Side-chain replacements in a minibinder against a bacterial thioesterase

The surface that the binder covers on this bacterial thioesterase centers on an exposed β-strand edge lined with hydrophobic side chains. Helices flank it on one side, further strand residues extend it on the other, and charged groups sit around the rim.

Target sequence: MEPYSRIIEVRWADVDANQHLRHSAYSDYATHVRLEWLNEQGFSARKMAELQVFPVIFSDGTEYIKEVRLSDRIRIELEMVGLSADASRYHFRQRFLRGETLCARYELRGAWLNVAERKLGAPPQGMVDAARLLKRADDFEEIPLLQKKDQAPPSDTSTSR

Starting binder, 63 residues: MSKRRFELSIEPLPRFAGDDDDGYTWYRFNVSRDGKSITITAFMPKKDAPEMVEIAKEVAEEQ

Structure prediction before any mutation:
Amino acid sequence: MEPYSRIIEVRWADVDANQHLRHSAYSDYATHVRLEWLNEQGFSARKMAELQVFPVIFSDGTEYIKEVRLSDRIRIELEMVGLSADASRYHFRQRFLRGETLCARYELRGAWLNVAERKLGAPPQGMVDAARLLKRADDFEEIPLLQKKDQAPPSDTSTSR
Amino acid sequence: MSKRRFELSIEPLPRFAGDDDDGYTWYRFNVSRDGKSITITAFMPKKDAPEMVEIAKEVAEEQ
Repeated sequence: MEPYSRIIEVRWADVDANQHLRHSAYSDYATHVRLEWLNEQGFSARKMAELQVFPVIFSDGTEYIKEVRLSDRIRIELEMVGLSADASRYHFRQRFLRGETLCARYELRGAWLNVAERKLGAPPQGMVDAARLLKRADDFEEIPLLQKKDQAPPSDTSTSR
Repeated sequence: MSKRRFELSIEPLPRFAGDDDDGYTWYRFNVSRDGKSITITAFMPKKDAPEMVEIAKEVAEEQ
């Protein structure tokens, strides 16, 4: 199975004085690809606003491997590296490729926000299904949910929790 | 004042939003404190941004 991907041509607005893609542009391009993926799954920007569900990032990072330059055509892939059982939490990896050359790898860890409930939680079933259909990385691992794992309940092991 | 000093920024993302109906645009909300941060990417009218900031602070505190 091939990972979801989109091609972006690097433009003047996104490069520095040396015509290299700005480091801040990597996360922006990666975000654009994830939003396009959601849109193709029926979750347009308007739809997400109607549902009041939005993505949250706790951490992200980019490994820069080969320079990306003005006018390069970059294929940006999307793979699931981790997903909680209810899909409320996710770990994505997005490779930036020029032809067969790996130029960068972007990773992020995040969750879904339900705005009406003002807290993180499982997204609508259609988003759960979409996330489960993404190609999984070879190092995929389920993200454990934190409830009942000695995190919230009292330390009393004899009492119901 | 609160002992929780958050650093925050709100960045509109019109290049990646496509369209905006009724003043809706993608915004990136960055909220951080003590070296930890979260980013929320949300599609909304500008008038709703202050409430999203408060929600982001609540989420950041729970992490």

Nothing here has been measured: every structure and every effect on binding comes from computational prediction.

At the start, the binder's third strand pairs with the target's edge, with backbone hydrogen bonds from Thr39 and Thr41 to target Ile57 and Pro55. Binder Trp26 and Phe43 lie against target Ala45 and Phe54, while the binder's helix covers target Leu113, Val115 and Leu120. Salt bridges reach target Asp14, Asp28, Arg46 and Arg118. Each variant is built on and compared with the working design, the best one so far.

1. D22T+M52F is predicted to be strongly deleterious. In the binder's helix, Phe52 keeps methionine's contacts with target Leu113 and Val115 and adds Phe54, but binder Trp26 loses target Met48 and Phe54. In the loop, Thr22 gives up a marginal contact with target Arg46, and neighboring Asp21 loses its salt bridge to that arginine. Either crowding by the rigid ring or the removal of a negative charge could be responsible.

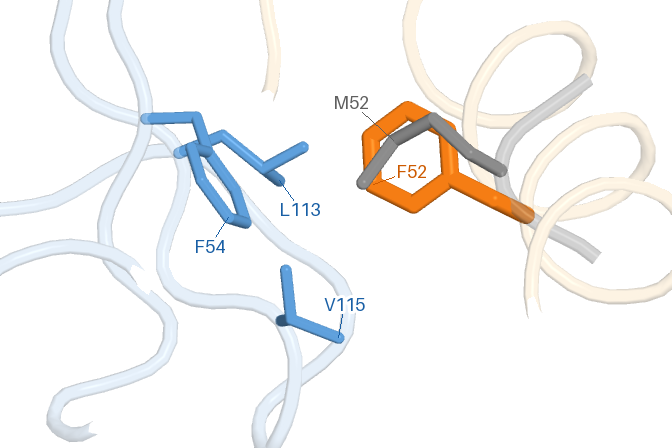
M52F beside target Phe54, Leu113 and Val115, with the old side chain in gray, the new one in orange and target residues in blue. Dashes in these pictures mark polar contacts in a single prediction; the text goes by what most predictions agree on, which may be fewer bonds.

2. F16Y+F43L underperforms in silico. Binder Phe16 rests on target Asp28 and His32, whereas Tyr16 finds no stable partner. On the third strand, Leu43 still meets target Ala45 and Arg46 but no longer reaches Phe54. The salt bridges to target Asp14 and Arg46 also disappear, and new contacts from binder Met44 and Met52 to target Phe54 apparently fail to compensate.

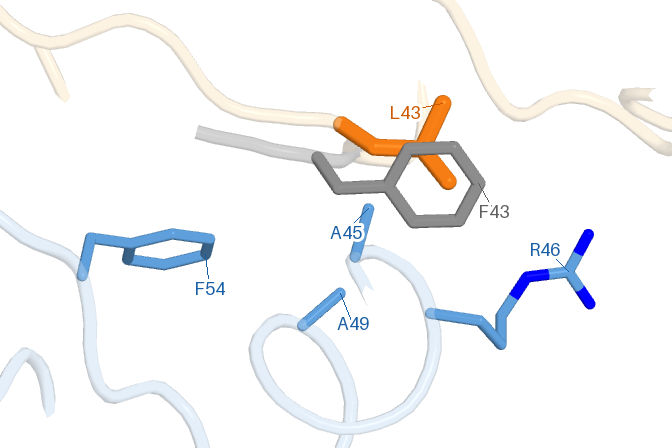
F43L with target Ala45, Arg46, Ala49 and Phe54.

3. With T41R+A42T, predicted binding is greatly reduced. Binder Arg41 gains a salt bridge to target Asp28 and a hydrogen bond to Thr31, but the backbone bond to target Pro55 is lost. Binder Thr42 touches target Phe54 as alanine does, while binder Trp26 again leaves target Met48 and Phe54. New polar contacts seem a poor trade for strand pairing and hydrophobic packing.

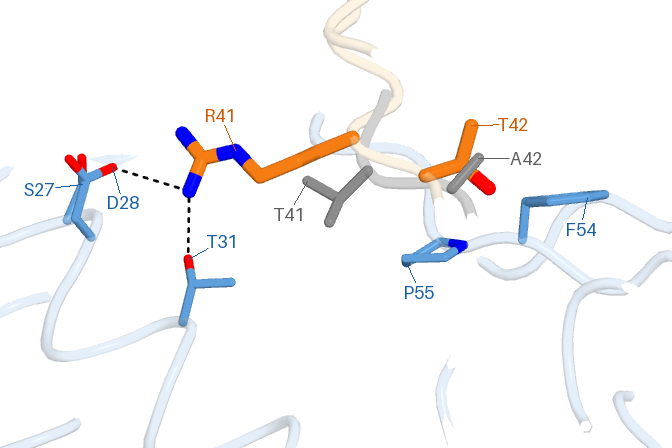
T41R+A42T with target Asp28, Thr31, Phe54 and Pro55.

4. F16L+Q63L is computed to be unfavorable. Binder Leu16 makes no lasting contact here, so the packing against target Asp28 and His32 is gone. At the binder's C terminus, Leu63 stays on target Phe58 but cannot make glutamine's hydrogen bond to Arg89. This variant alone cannot separate the two effects, and the starting sequence remains the working design.

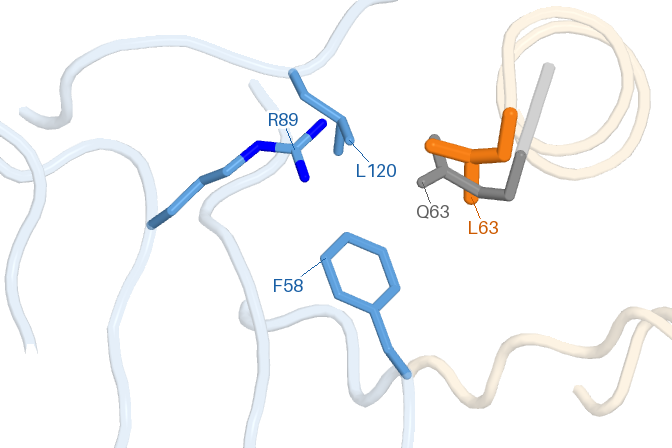
Q63L with target Phe58, Arg89 and Leu120.

5. F16L+I40V+T41F outperforms the working design in silico. Binder Phe41 preserves the backbone bond to target Pro55 and lays its ring against Thr31, Pro55 and Ile57. The shorter binder Val40 keeps target Val56 but not Leu113, and binder Leu16 this time touches target His32. Extra hydrophobic burial over an intact strand pair is a plausible benefit, although no single replacement can be credited. All three are carried forward.

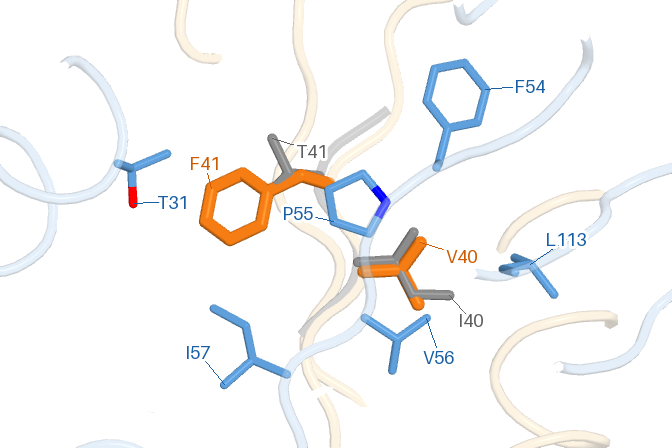
I40V+T41F with target Thr31, Pro55, Val56, Ile57 and Leu113.

6. F41M+E51K+V59W is expected to reduce affinity sharply. Binder Met41 retains the contacts of phenylalanine, and Trp59 in the helix extends from target Leu120 to Val56 and Leu113. Binder Lys51, however, abolishes a salt bridge with target Arg118, a residue that lysine would tend to repel. The charge reversal is a likely cause, though the bulky tryptophan may also fit poorly despite touching more of the target.

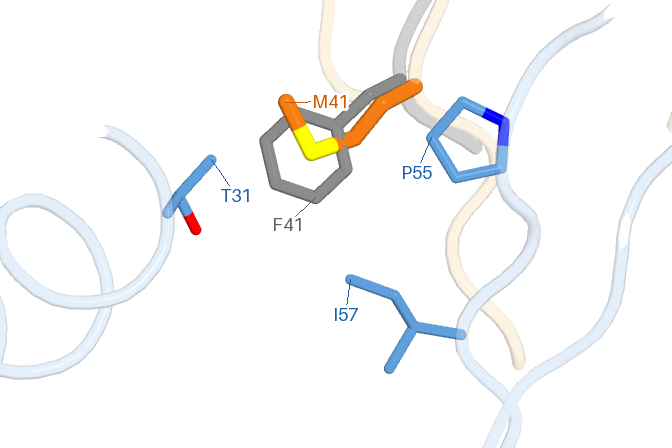
F41M with target Thr31, Pro55 and Ile57.

7. A17P+D21E is predicted to be beneficial. Ala17 in the binder's loop has no consistent partner, whereas Pro17 settles against His32, Leu35 and Glu36 on a target helix. Binder Glu21 keeps the backbone hydrogen bond to target Arg46. Proline offers a nonpolar ring and restricts the backbone, so it may both fill space and steady the loop, but the glutamate could contribute too. Both replacements enter the working design.

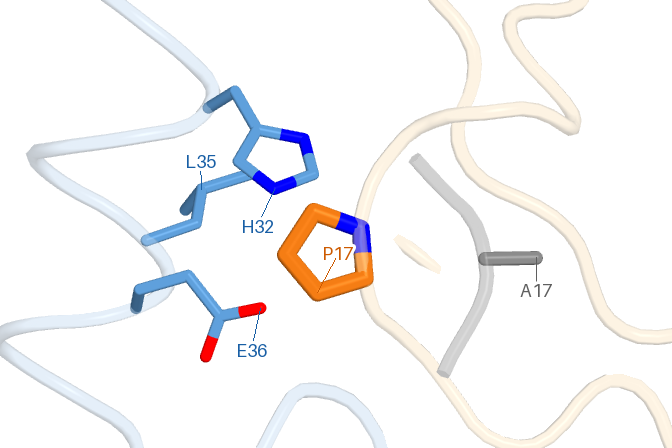
A17P with target His32, Leu35 and Glu36, the old binder superimposed on the new pose.

8. S2N+L13K leaves predicted binding essentially unchanged. Binder position 2 stays out of the interface. Lys13, in a loop, forms a salt bridge with target Asp28, but binder Arg28 loses its own bridge to the same carboxylate. One cation appears simply to substitute for another, and the variant is not kept.

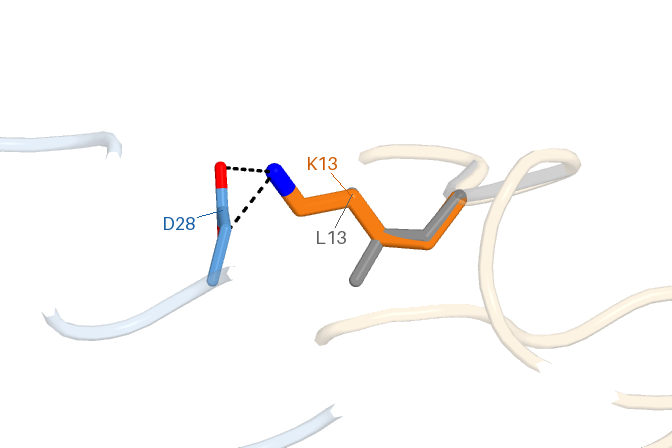
L13K with target Asp28.

9. P50A+Q63L is predicted to be neutral and is not adopted. Position 50 in the binder's helix engages the target with neither side chain. Binder Leu63 again keeps target Phe58 and forfeits the hydrogen bond to Arg89. That bond seems to be worth little, which suggests that the loss in variant 4 owes more to its disengaged Leu16.

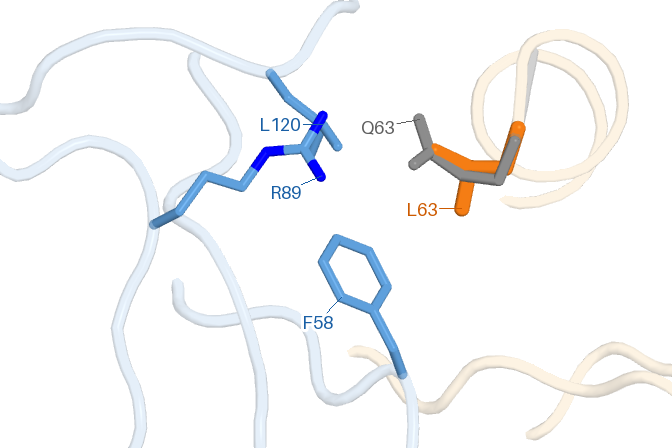
Q63L near target Phe58, Arg89 and Leu120.

10. L16I+F43Q underperforms by a wide margin in silico. In the working design, Leu16 spans target Thr31, His32 and Leu35, but the β-branched Ile16 reaches only His32. Binder Gln43 keeps target Ala45 while losing Arg46 and Phe54, and binder Trp26 also parts from target Phe54. As in variant 2, positions 16 and 43 change together, so loop fit and the missing aromatic ring both remain possible causes.

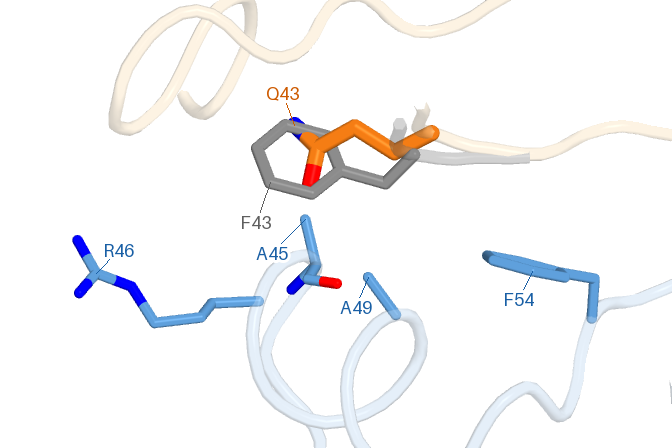
F43Q with target Ala45, Arg46, Ala49 and Phe54.

11. T25S+F29Y+M44L is computed to be highly unfavorable. These positions on the binder's second and third strands make no persistent contact with the target before or after replacement. The contacts do not explain the result, and an effect on the binder's own fold is only a conjecture.

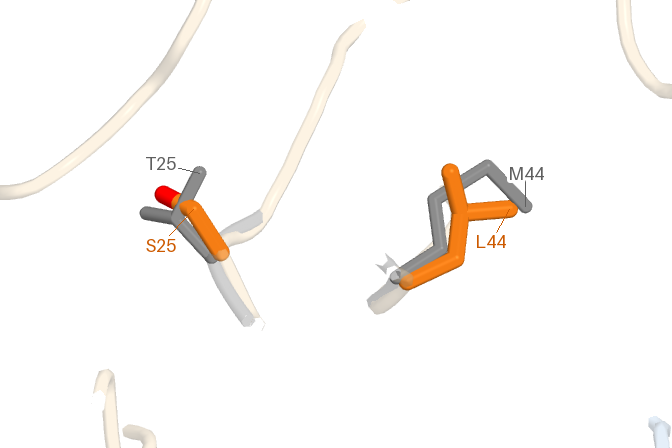
T25S+M44L, with no target residue near enough to draw.

12. D19S+F41T+Q63L performs about as well as the working design in silico. Binder Ser19 drops a glancing contact with target Arg46, and binder Leu63 behaves as before. Binder Thr41 loses the ring's packing on target Thr31, Pro55 and Ile57 but holds the backbone bond. Unless the other replacements mask a loss, the ring matters less than variant 5 might suggest. The working design stays as it is.

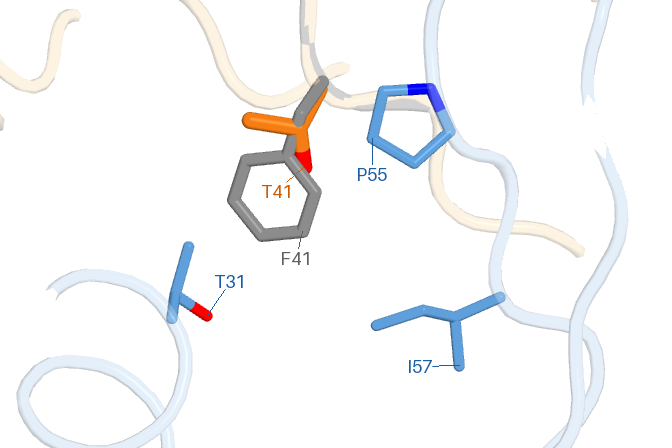
F41T with target Thr31, Pro55 and Ile57.

13. Predicted binding is much reduced by L16K+F41S+I55V. Binder Lys16 and Ser41 both disengage, taking the backbone bond to target Pro55 with them, and the binder shifts on the target. Its Pro17 leaves target His32 and Leu35, although Val55 in its helix keeps target Leu113 and Arg118 and adds Val115. Placing two polar side chains against largely nonpolar patches probably loosens this side of the interface.

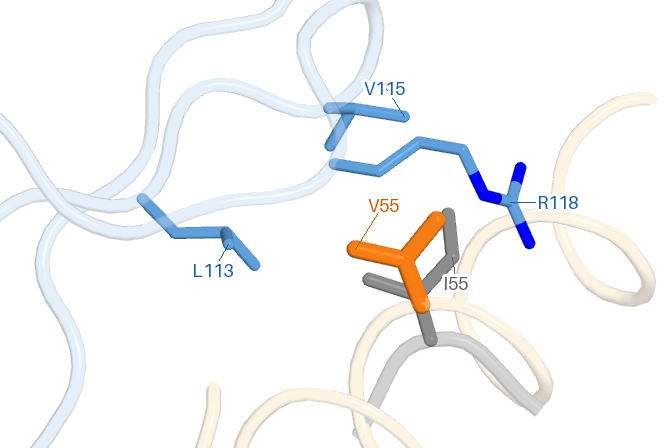
I55V with target Leu113, Val115 and Arg118.

14. D22V+E54M is expected to have little effect on affinity. Binder Val22 loses a faint contact with target Arg46, while binder Glu21 gains a salt bridge to it. In the binder's helix, Met54 only grazes target Arg118, as glutamate does. Both replaced acids appear peripheral, which points toward M52F as the larger problem in variant 1. Neither replacement is retained.

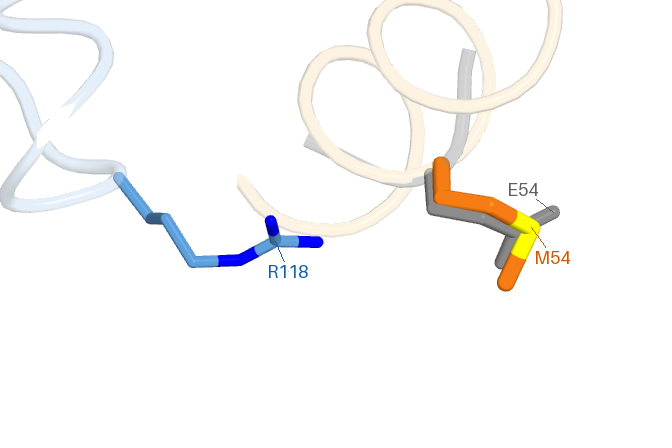
E54M with target Arg118.

15. G18T+D19F+E21G is predicted to be severely deleterious. The binder's loop loses its light contacts with target Ala45 and Arg46, along with the backbone hydrogen bond from position 21 to Arg46. Binder Pro17 also slips off target Leu35. Removing one glycine and adding another may reshape the loop, and removing two acids may weaken its attraction to the arginine.

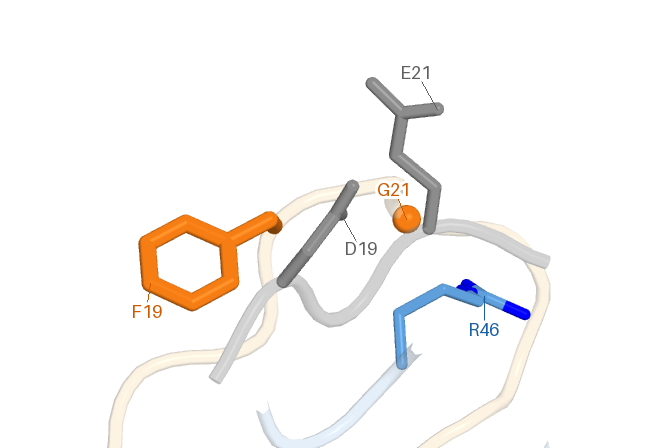
D19F+E21G with target Arg46.

16. P17N+D22Q+M52L is computed to be unfavorable. Binder Asn17 makes none of proline's contacts with target His32, Leu35 and Glu36, and binder Gln22 no longer brushes target Arg46. In the binder's helix, Leu52 only skims target Leu113 and Val115, where the longer methionine packs. Thinner nonpolar packing at either site could account for the result.

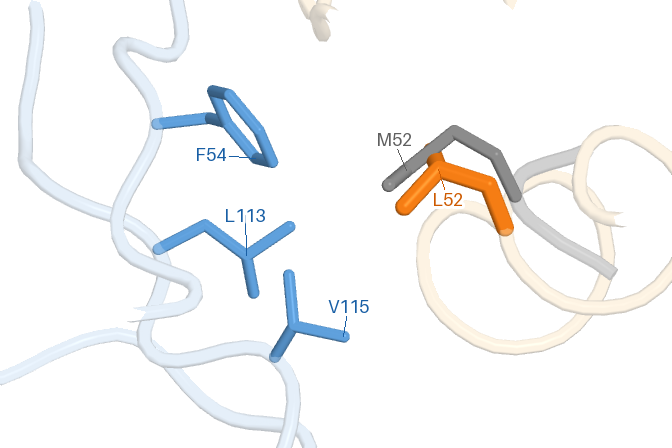
M52L with target Phe54, Leu113 and Val115.

17. P17A+R28Y is expected to reduce affinity. Binder Ala17 loses hold of the target helix, and its neighbor Leu16 leaves target Thr31 and His32. On the binder's second strand, Tyr28 exchanges the salt bridge to target Asp28 for slight contact with Thr31 and Ile57. The result fits a role for proline in seating the loop, though the lost charge may matter as well.

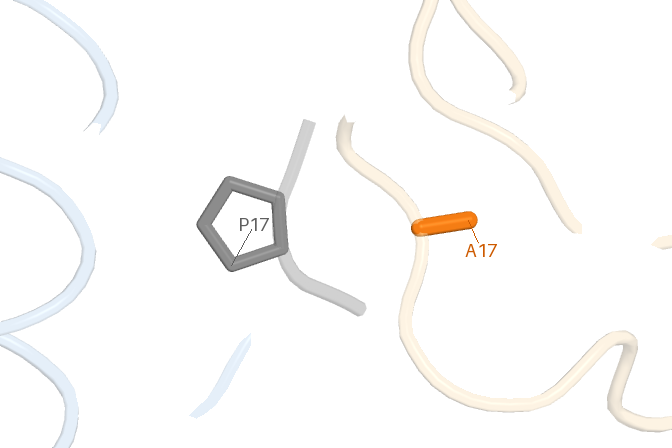
P17A, with the old binder superimposed on the new pose and no target residue near enough to draw.

The best design overall is variant 7, which carries F16L+A17P+D21E+I40V+T41F relative to the start. It outperforms the starting binder in silico, and its interface is predicted with confidence.

Final sequence: MSKRRFELSIEPLPRLPGDDEDGYTWYRFNVSRDGKSITVFAFMPKKDAPEMVEIAKEVAEEQ

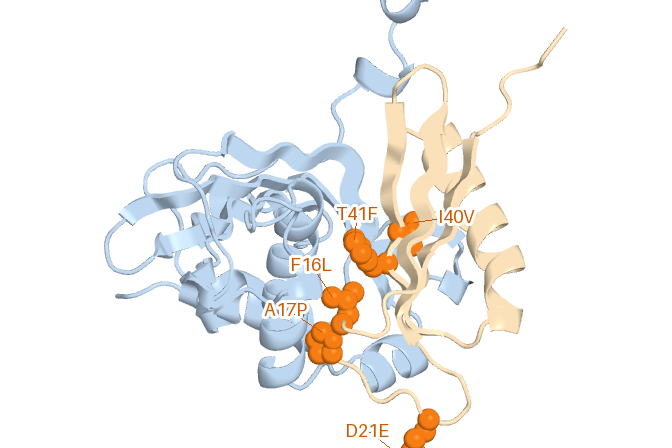
The whole final complex, with the target in pale blue, the binder in pale orange and side chains that differ from the start as orange spheres.

Because the replacements come in groups, preferences at single positions are inferences. The predictions favor a binder strand paired with target Pro55 and Ile57 through positions 41 and 39. Phenylalanine or threonine serves at 41, whereas the arginine and serine variants lose the backbone bond there and fare much worse. Around target Phe54, the favored designs keep aromatic Trp26 and Phe43. Over target Leu113 and Val115, they keep a flexible Met52 rather than phenylalanine or leucine.

Against the target helix bearing His32 and Leu35, the predictions favor a nonpolar Leu16 and Pro17 in the binder's loop. At the rim, they favor binder Arg15 and Arg28 facing target Asp14 and Asp28, an acidic loop with Glu21 near target Arg46, and binder Glu51 and Glu58 beside target Arg118. They argue against reversing the charge at binder position 51, putting polar side chains at 16, 17 or 43, and assuming that strand residues outside the interface can be replaced freely.